# Side-chain swaps in a nanobody against a GntR family regulator

The target was a GntR family transcriptional regulator from Peptoniphilaceae, possibly a single domain of it.

Target sequence: MEIFLNDTKDPLYLKIFFAIREKIMLGQLKNNEQLPSVRELSTQLNVSVLTVKKAYDELEKNGLAFTIAGKGSFVKNIGIDSIKENKLLDIQKILEKILEDAESFGITKDDIENIIKYL

Starting nanobody: QVQLVESGGGLVQAGDSLTLSCAASGRTNDIFLMGWFRQHPGKEREFVASIYWLTKKTYYADSVKGRFTISRDDVKNMVYLQMNSLKPEDTAVYYCAAAEGFSGYDVAEDFDYWGQGTQVTVSS

A model of the two together, with the target as the first chain:
């Protein structure tokens, strides 16, 4: 896998994370495609194994990769549809909390919908 | 946590149509994706169709594109599989499945909950 680290102030592990995420978003890494081993990418980029591991952990936290013990790390299907769905689920959870809090003040769903309508 | 119940399976003739239904109950707030898989006798489960819960974006296996339609009831926690122009090779146990997290649309291992299955038999 060929990636290029930008010249930003971000920690190295985030640079690696952003570079891989960009390849996934551009469709250059497909669902279930195997990522390089942590050692392989560490050697290729001349960075510590720990830095690469941390980047892969960040990919997993963001649902962009998964690990199968003894097999390695793999790209999770992320297409724009999955990312949009995930963000909407986050938004739904926030709205549920808002509606729950509002209920105790007699504020209805219709009241909230009206606020959204005129934003 | 999430319980899935399929219905609508049965015996039909080649060329017929059939609608499968899947009712989701329990803690459904975090459903990300629902789908249908099928298992032919002696084979592993294979992907049929899936739908993202909030966006309703759909995906289909190549073998069913143009013949099958997955949909969701906006008011109920129901997912449907409309199967048109059925063929003998569509004969299988059909399973409803749900995923509660960032998941691939066609990867069985990403689905957390499964129904018991409903038999569809298409005679020639």
């Amino acid at each position: 896998m060929e990636i290029f680290l930008n010249d930003t102030k971000d920690p190295l592990y985030l640079k690696i994370f952003f570079a891989i995420r960009e390849k996934i978003m551009l469709g250059q890494l497909k669902n279930n495609e195997q990522l390089p081993s942590v050692r392989e990418l560490s050697t290729q980029l001349n960075v510590s194994v720990l830095t690469v591991k941390k980047a892969y952990d960040e990919l997993e936290k963001n649902g962009l990769a998964f690990t199968i013990a003894g097999k390695g790390s793999f790209v999770k299907n992320i297409g724009i549809d999955s990312i949009k769905e995930n963000k909407l689920l986050d938004i739904q959870k926030i709205l549920e909390k808002i509606l729950e809090d509002a209920e105790s003040f007699g504020i209805t769903k219709d009241d909230i919908e009206n606020i959204i309508k005129y934003l | 946590q999430v319980q899935l119940v399929e219905s609508g399976g049965g015996l039909v003739q080649a060329g017929d149509s059939l609608t499968l239904s899947c009712a989701a109950s329990g803690r459904t707030n975090d459903i990300f994706l629902m789908g249908w898989f099928r298992q032919h006798p002696g084979k592993e489960r294979e992907f049929v169709a899936s739908i993202y819960w909030l966006t309703k974006k759909t995906y289909y296996a190549d073998s069913v594109k143009g013949r099958f339609t997955i949909s969701r009831d906006d008011v109920k926690n129901m997912v449907y599989l409309q199967m048109n122009s059925l063929k003998p090779e569509d004969t299988a146990v059909y399973y409803c499945a749900a995923a509660e997290g960032f998941s691939g649309y066609d990867v069985a291992e990403d689905f957390d909950y499964w129904g018991q299955g409903t038999q569809v038999t298409v005679s020639s």

All structures and outcomes here were predicted, and none was checked by experiment. Numbering runs sequentially along each chain, without an antibody scheme.

The nanobody sat along the target's helical stretch from D81 to K93. In CDR2, W53, L54 and T55 made backbone hydrogen bonds to target E85, while Y52, K57 and Y59 met D81. In CDR1, N29 reached target Q92 and D30 formed a salt bridge with K93. CDR3 placed F102 against neighboring target loops.

Each variant was built from and compared with the parent, the best design so far. Swaps always refer to the nanobody.

## 1. F102V and Y105F

F102 rested on target G63, K76, I78, S82 and N86, with a backbone hydrogen bond to K76. Y105 had no steady contact. The pair was predicted to be harmless, and the parent stayed. V102 reached only N86, but F105 now lay on I78, perhaps making up for the lost ring.

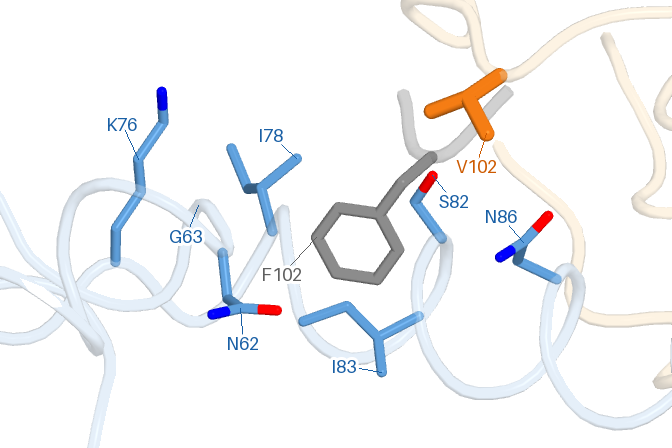
F102V (old side chain gray, new orange) near target G63, K76, I78 and N86 (blue). These views use one predicted model apiece and draw its polar contacts as dashes; a bond that most other predictions lack is treated as absent in the text.

## 2. W53F and L54Q

Both old residues bonded to target E85 through their backbones, and L54 also lay against L88 and L89. This variant came out behind in the prediction. It had no reliable placement, so any reason is a guess, but polar glutamine may have suited the leucine patch poorly.

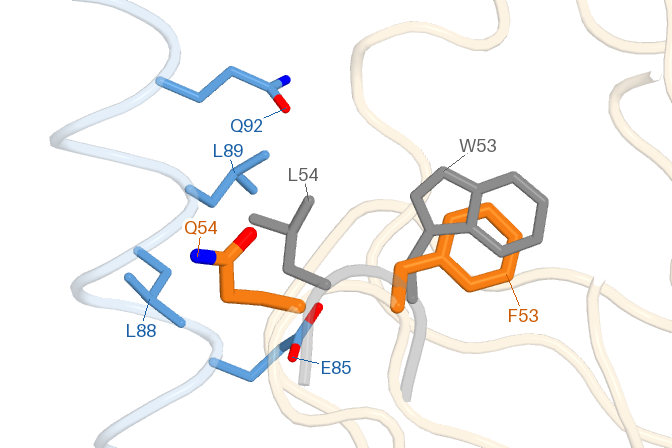
W53F and L54Q with target E85, L88 and L89.

## 3. Y52S and G104S

Y52 covered target D81, S82 and E85, while CDR3's G104 made no lasting contact. The calculation disfavored the swaps and left the binding position uncertain. Serine was probably too small to replace the ring, although G104S could also have contributed.

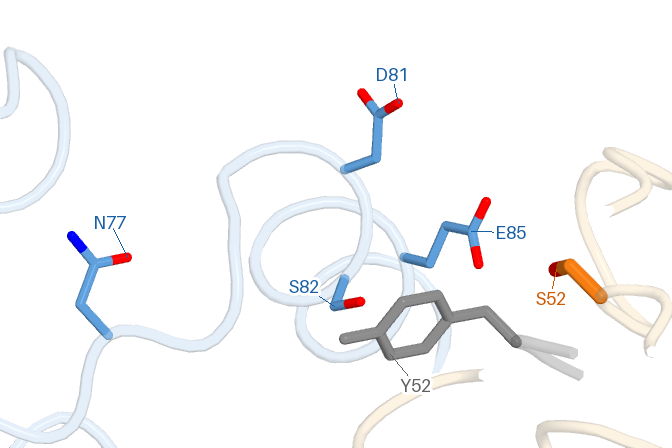
Y52S beside target D81, S82 and E85.

## 4. Y52Q and S103A

Y52 was replaced again, along with S103, which only grazed target S82. The variant was predicted to bind worse and could not be placed with confidence. Glutamine is longer than serine but likewise lacks an aromatic face to lay against the helix.

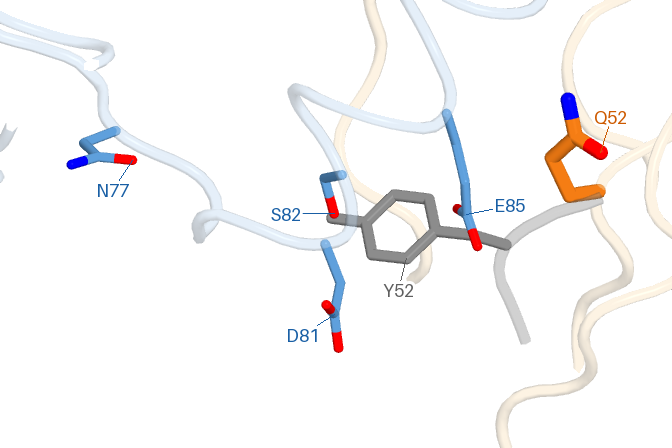
Y52Q facing target D81, S82 and E85.

## 5. F32K and Y52R

CDR1's F32 leaned on target S82, E85 and N86, adjoining the patch under Y52. These swaps were expected to reduce affinity. No dependable pose emerged, which suggested that positive charges near acidic D81 and E85 could not replace the two rings' packing.

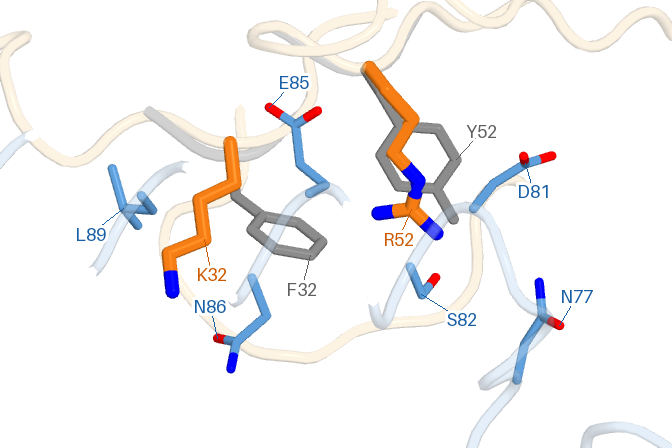
F32K and Y52R near target D81, S82, E85 and N86.

## 6. L33A and Y52F

L33 had no steady target contact, and Y52 sat on target D81, S82 and E85. The pair came out ahead in the prediction and became the parent. F52 covered the same residues, A33 stayed off the target, and nanobody N29 gained a hydrogen bond to target E96. The tyrosine hydroxyl seemed dispensable, but the contacts did not reveal which swap helped.

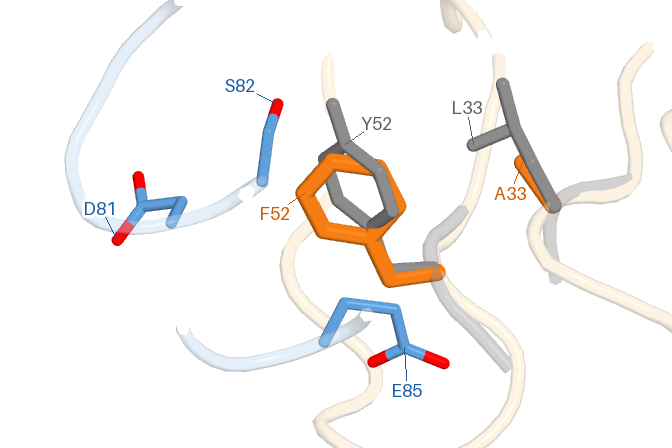
L33A and Y52F with target D81, S82 and E85.

## 7. L54Y and F102N

L54 lay on target E85, L88 and L89, and F102 on G63, I78, S82 and N86. The combination was predicted to be harmful. Y54 kept leucine's contacts and hydrogen-bonded to Q92, while N102 touched only N86. Nanobody Y105 moved onto I78, yet these gains may not have repaid the loss of the F102 ring.

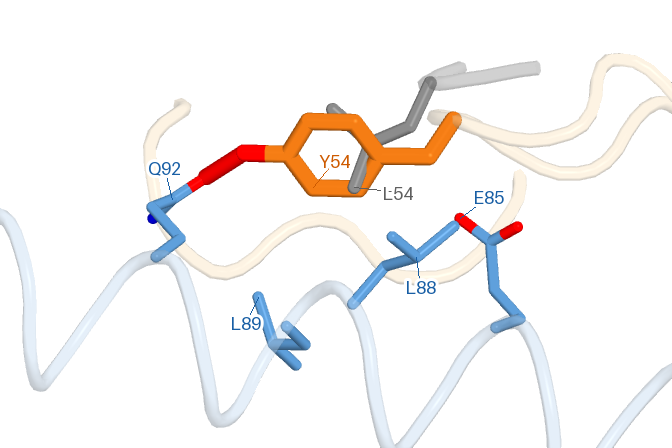
L54Y against target E85, L88, L89 and Q92.

## 8. F32T and F52Y

F32 touched target S82, E85 and N86, and F52 touched D81, S82 and E85. Predicted binding was about unchanged, so the parent was kept. Y52 held the same contacts, whereas T32 met only E85. The backbones of nanobody G101 and S103 gained hydrogen bonds to N86 and S82, respectively. Meanwhile N29 lost its bonds to Q92 and E96, and F102 left S82, so gains and losses may have balanced.

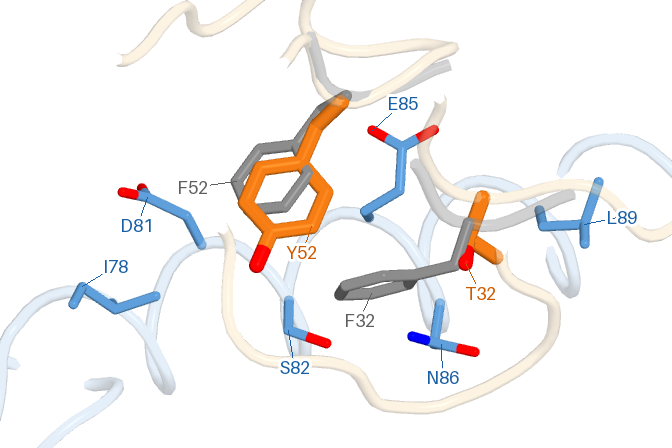
F32T and F52Y beside target D81, S82, E85 and N86.

## 9. I31V and T55H

I31 only brushed target L89. T55 sat against K84 and E85, bonding to E85 through backbone and side chain. The calculation strongly disfavored this variant and found no trustworthy pose. A bulky histidine probably could not reproduce the close fit of threonine's hydroxyl, though I31V was not tested alone.

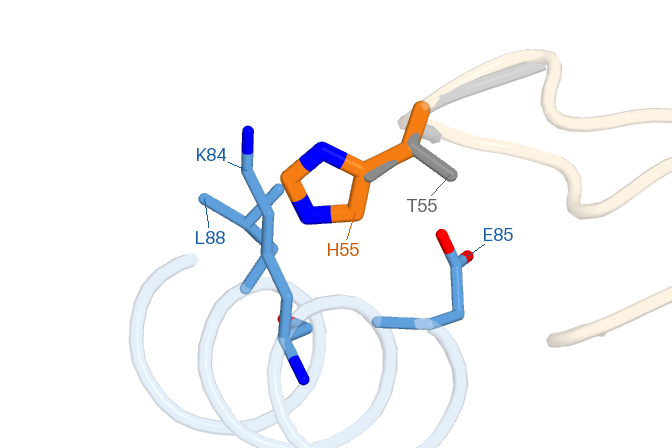
T55H next to target K84, E85 and L88.

## 10. F52Y, L54D and F102L

F52 lay over target D81, S82 and E85, L54 over E85, L88 and L89, and F102 over G63, I78, S82 and N86. The variant was predicted to bind far worse, with its placement unresolved. L54D was a plausible culprit, since it would bring a negative charge to an acidic residue and two leucines.

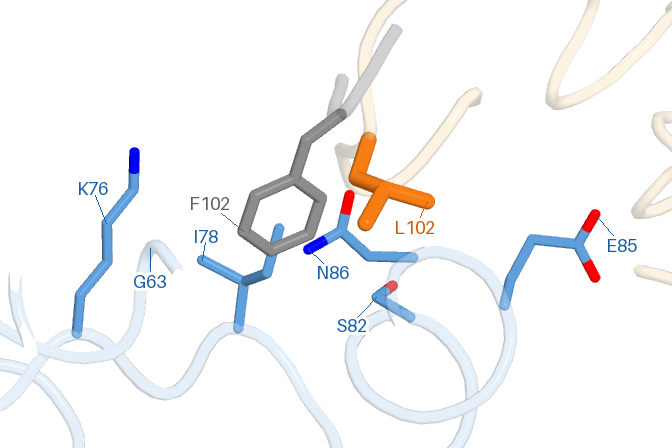
F102L near target G63, I78, S82 and N86.

## 11. F32L, F52Y and T55D

F32 and F52 shared target S82 and E85, and T55 hydrogen-bonded to E85. Together the swaps were expected to reduce affinity sharply. There was no credible pose to inspect, but aspartate would replace a hydrogen-bond donor with a charge likely to repel E85.

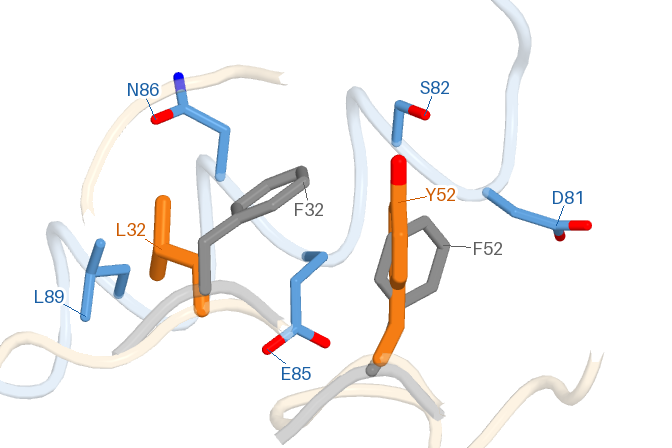
F32L and F52Y with target D81, S82, E85 and N86.

## 12. F32L and F52Y

The same two rings over target S82 and E85 were swapped, with T55 left intact. This variant fell behind the parent in the prediction. L32 kept E85 and N86 but lost S82, and Y52 kept its contacts. Nanobody S103 gained a backbone bond to S82, while N29 lost E96. The setback was milder than in variant 11, implicating T55D there. Comparison with variant 8 suggested that threonine suited position 32 better than leucine.

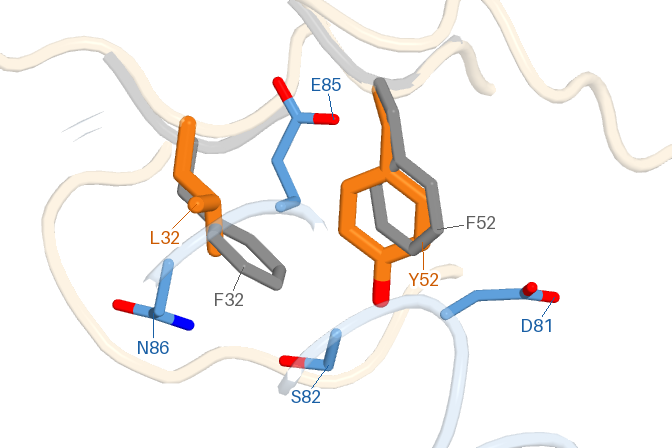
F32L and F52Y against target D81, S82, E85 and N86.

## 13. F32L and L54Y

F32 rested on target S82, E85 and N86, and L54 on E85, L88 and L89. The pair was predicted to be very harmful and yielded no reliable pose. Each swap had appeared in a variant that still docked, so disturbing both neighbors of E85 at once may have been too much.

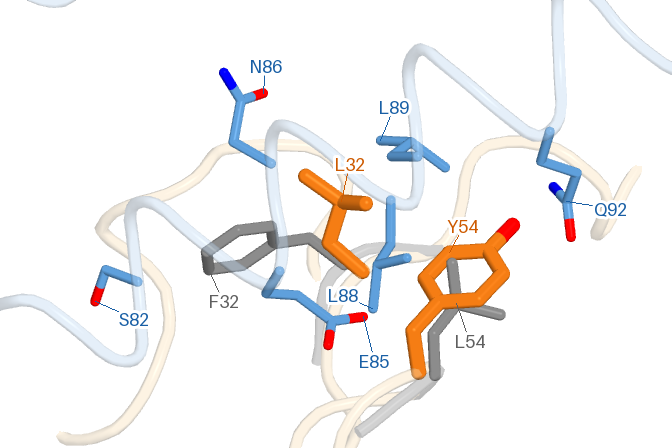
F32L and L54Y around target E85, N86, L88 and L89.

## 14. F32D and F102L

Both phenylalanines touched target S82 and N86, with F32 also on E85 and F102 on G63 and I78. The variant came out far behind in the prediction, and its position was uncertain. D32 may have repelled E85, while leucine offered less packing surface at 102.

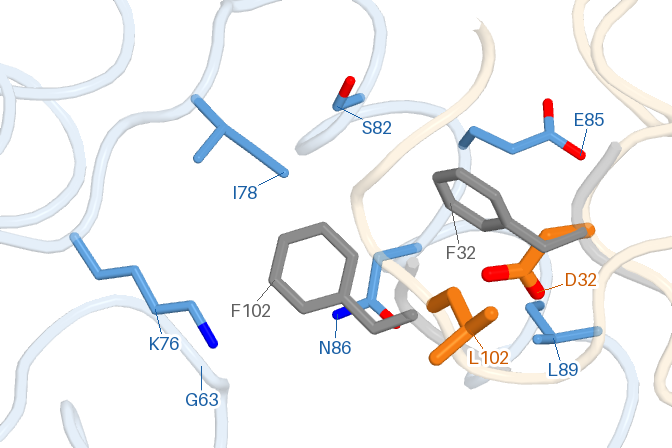
F32D and F102L near target G63, I78, E85 and N86.

## 15. F32T and G104N

F32 contacted target S82, E85 and N86, whereas G104 had no steady partner. These swaps were expected to enhance affinity greatly, and the variant became the parent. T32 touched only E85, and N104 hydrogen-bonded to the backbone of target N77. Nanobody G101 bonded to N86 and F102 reached R21 and M25, although N29 lost Q92 and E96. The smaller T32 may have let CDR3 settle closer, with the N104 amide securing it. Neither swap was tested alone.

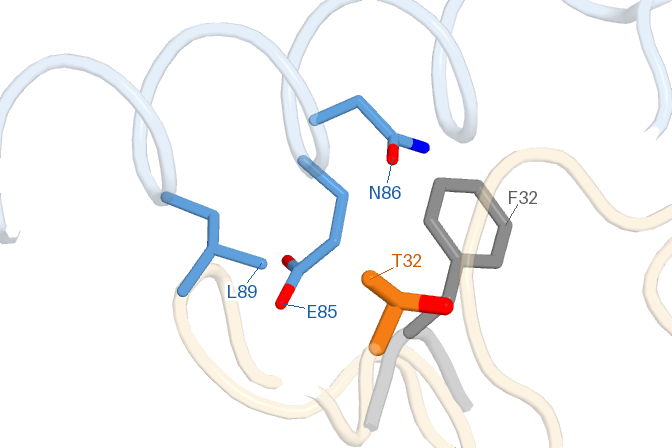
F32T beside target E85, N86 and L89.

## 16. K56R, S103A and D112A

K56 and D112 had no lasting target contacts, and the S103 backbone now bonded to target S82. The calculation favored the trio, which was carried forward. A103 kept that bond, which needs no side-chain hydroxyl, and R56 and A112 stayed off the target. Nanobody N104 added a bond to the backbone of target G79. CDR3 may have seated better, but the contacts singled out no swap.

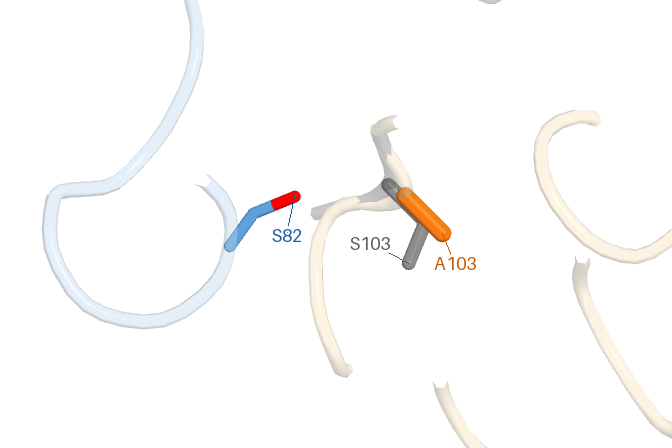
S103A next to target S82.

## The resulting design

Variant 16 was the best overall, with a confidently modelled interface and far better predicted binding than the start. It carried F32T, L33A, Y52F, K56R, S103A, G104N and D112A.

Final nanobody: QVQLVESGGGLVQAGDSLTLSCAASGRTNDITAMGWFRQHPGKEREFVASIFWLTRKTYYADSVKGRFTISRDDVKNMVYLQMNSLKPEDTAVYYCAAAEGFANYDVAEDFAYWGQGTQVTVSS

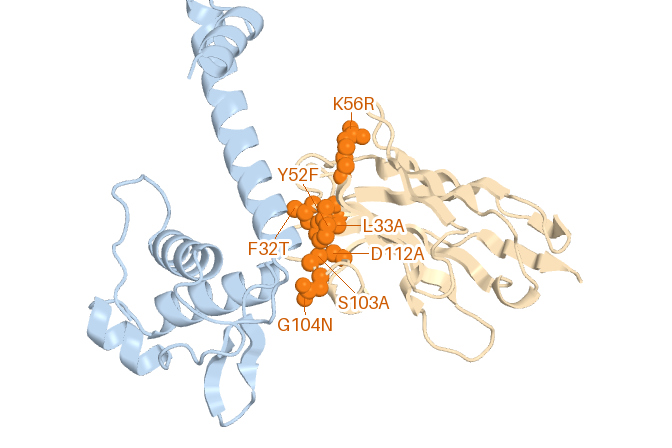
The final complex, with the target pale blue, the nanobody pale orange and changed side chains as orange spheres.

## What this target wants

The predictions favored a CDR2 wrapped around target E85, with backbone bonds from 53 to 55. They favored an aromatic ring at 52, leucine at 54 against L88 and L89, and a small hydroxyl-bearing threonine at 55.

Threonine at 32 was favored in company with asparagine at 104, whose amide bonded to the target's loop backbone. Phenylalanine at 102 spread across a partly hydrophobic patch including M25, L64, I78 and I83, flanked by backbone bonds from G101 and A103. Nanobody D30, K57 and D110 formed salt bridges with target K93, D81 and K76, respectively, and Y59 also bonded to D81.

The calculation disfavored variants with acidic residues at 32, 54 or 55, nonaromatic residues at 52, leucine at 32 or histidine at 55. Replacing F102 never came out ahead. Because swaps came in groups, these preferences for individual positions remain inferences.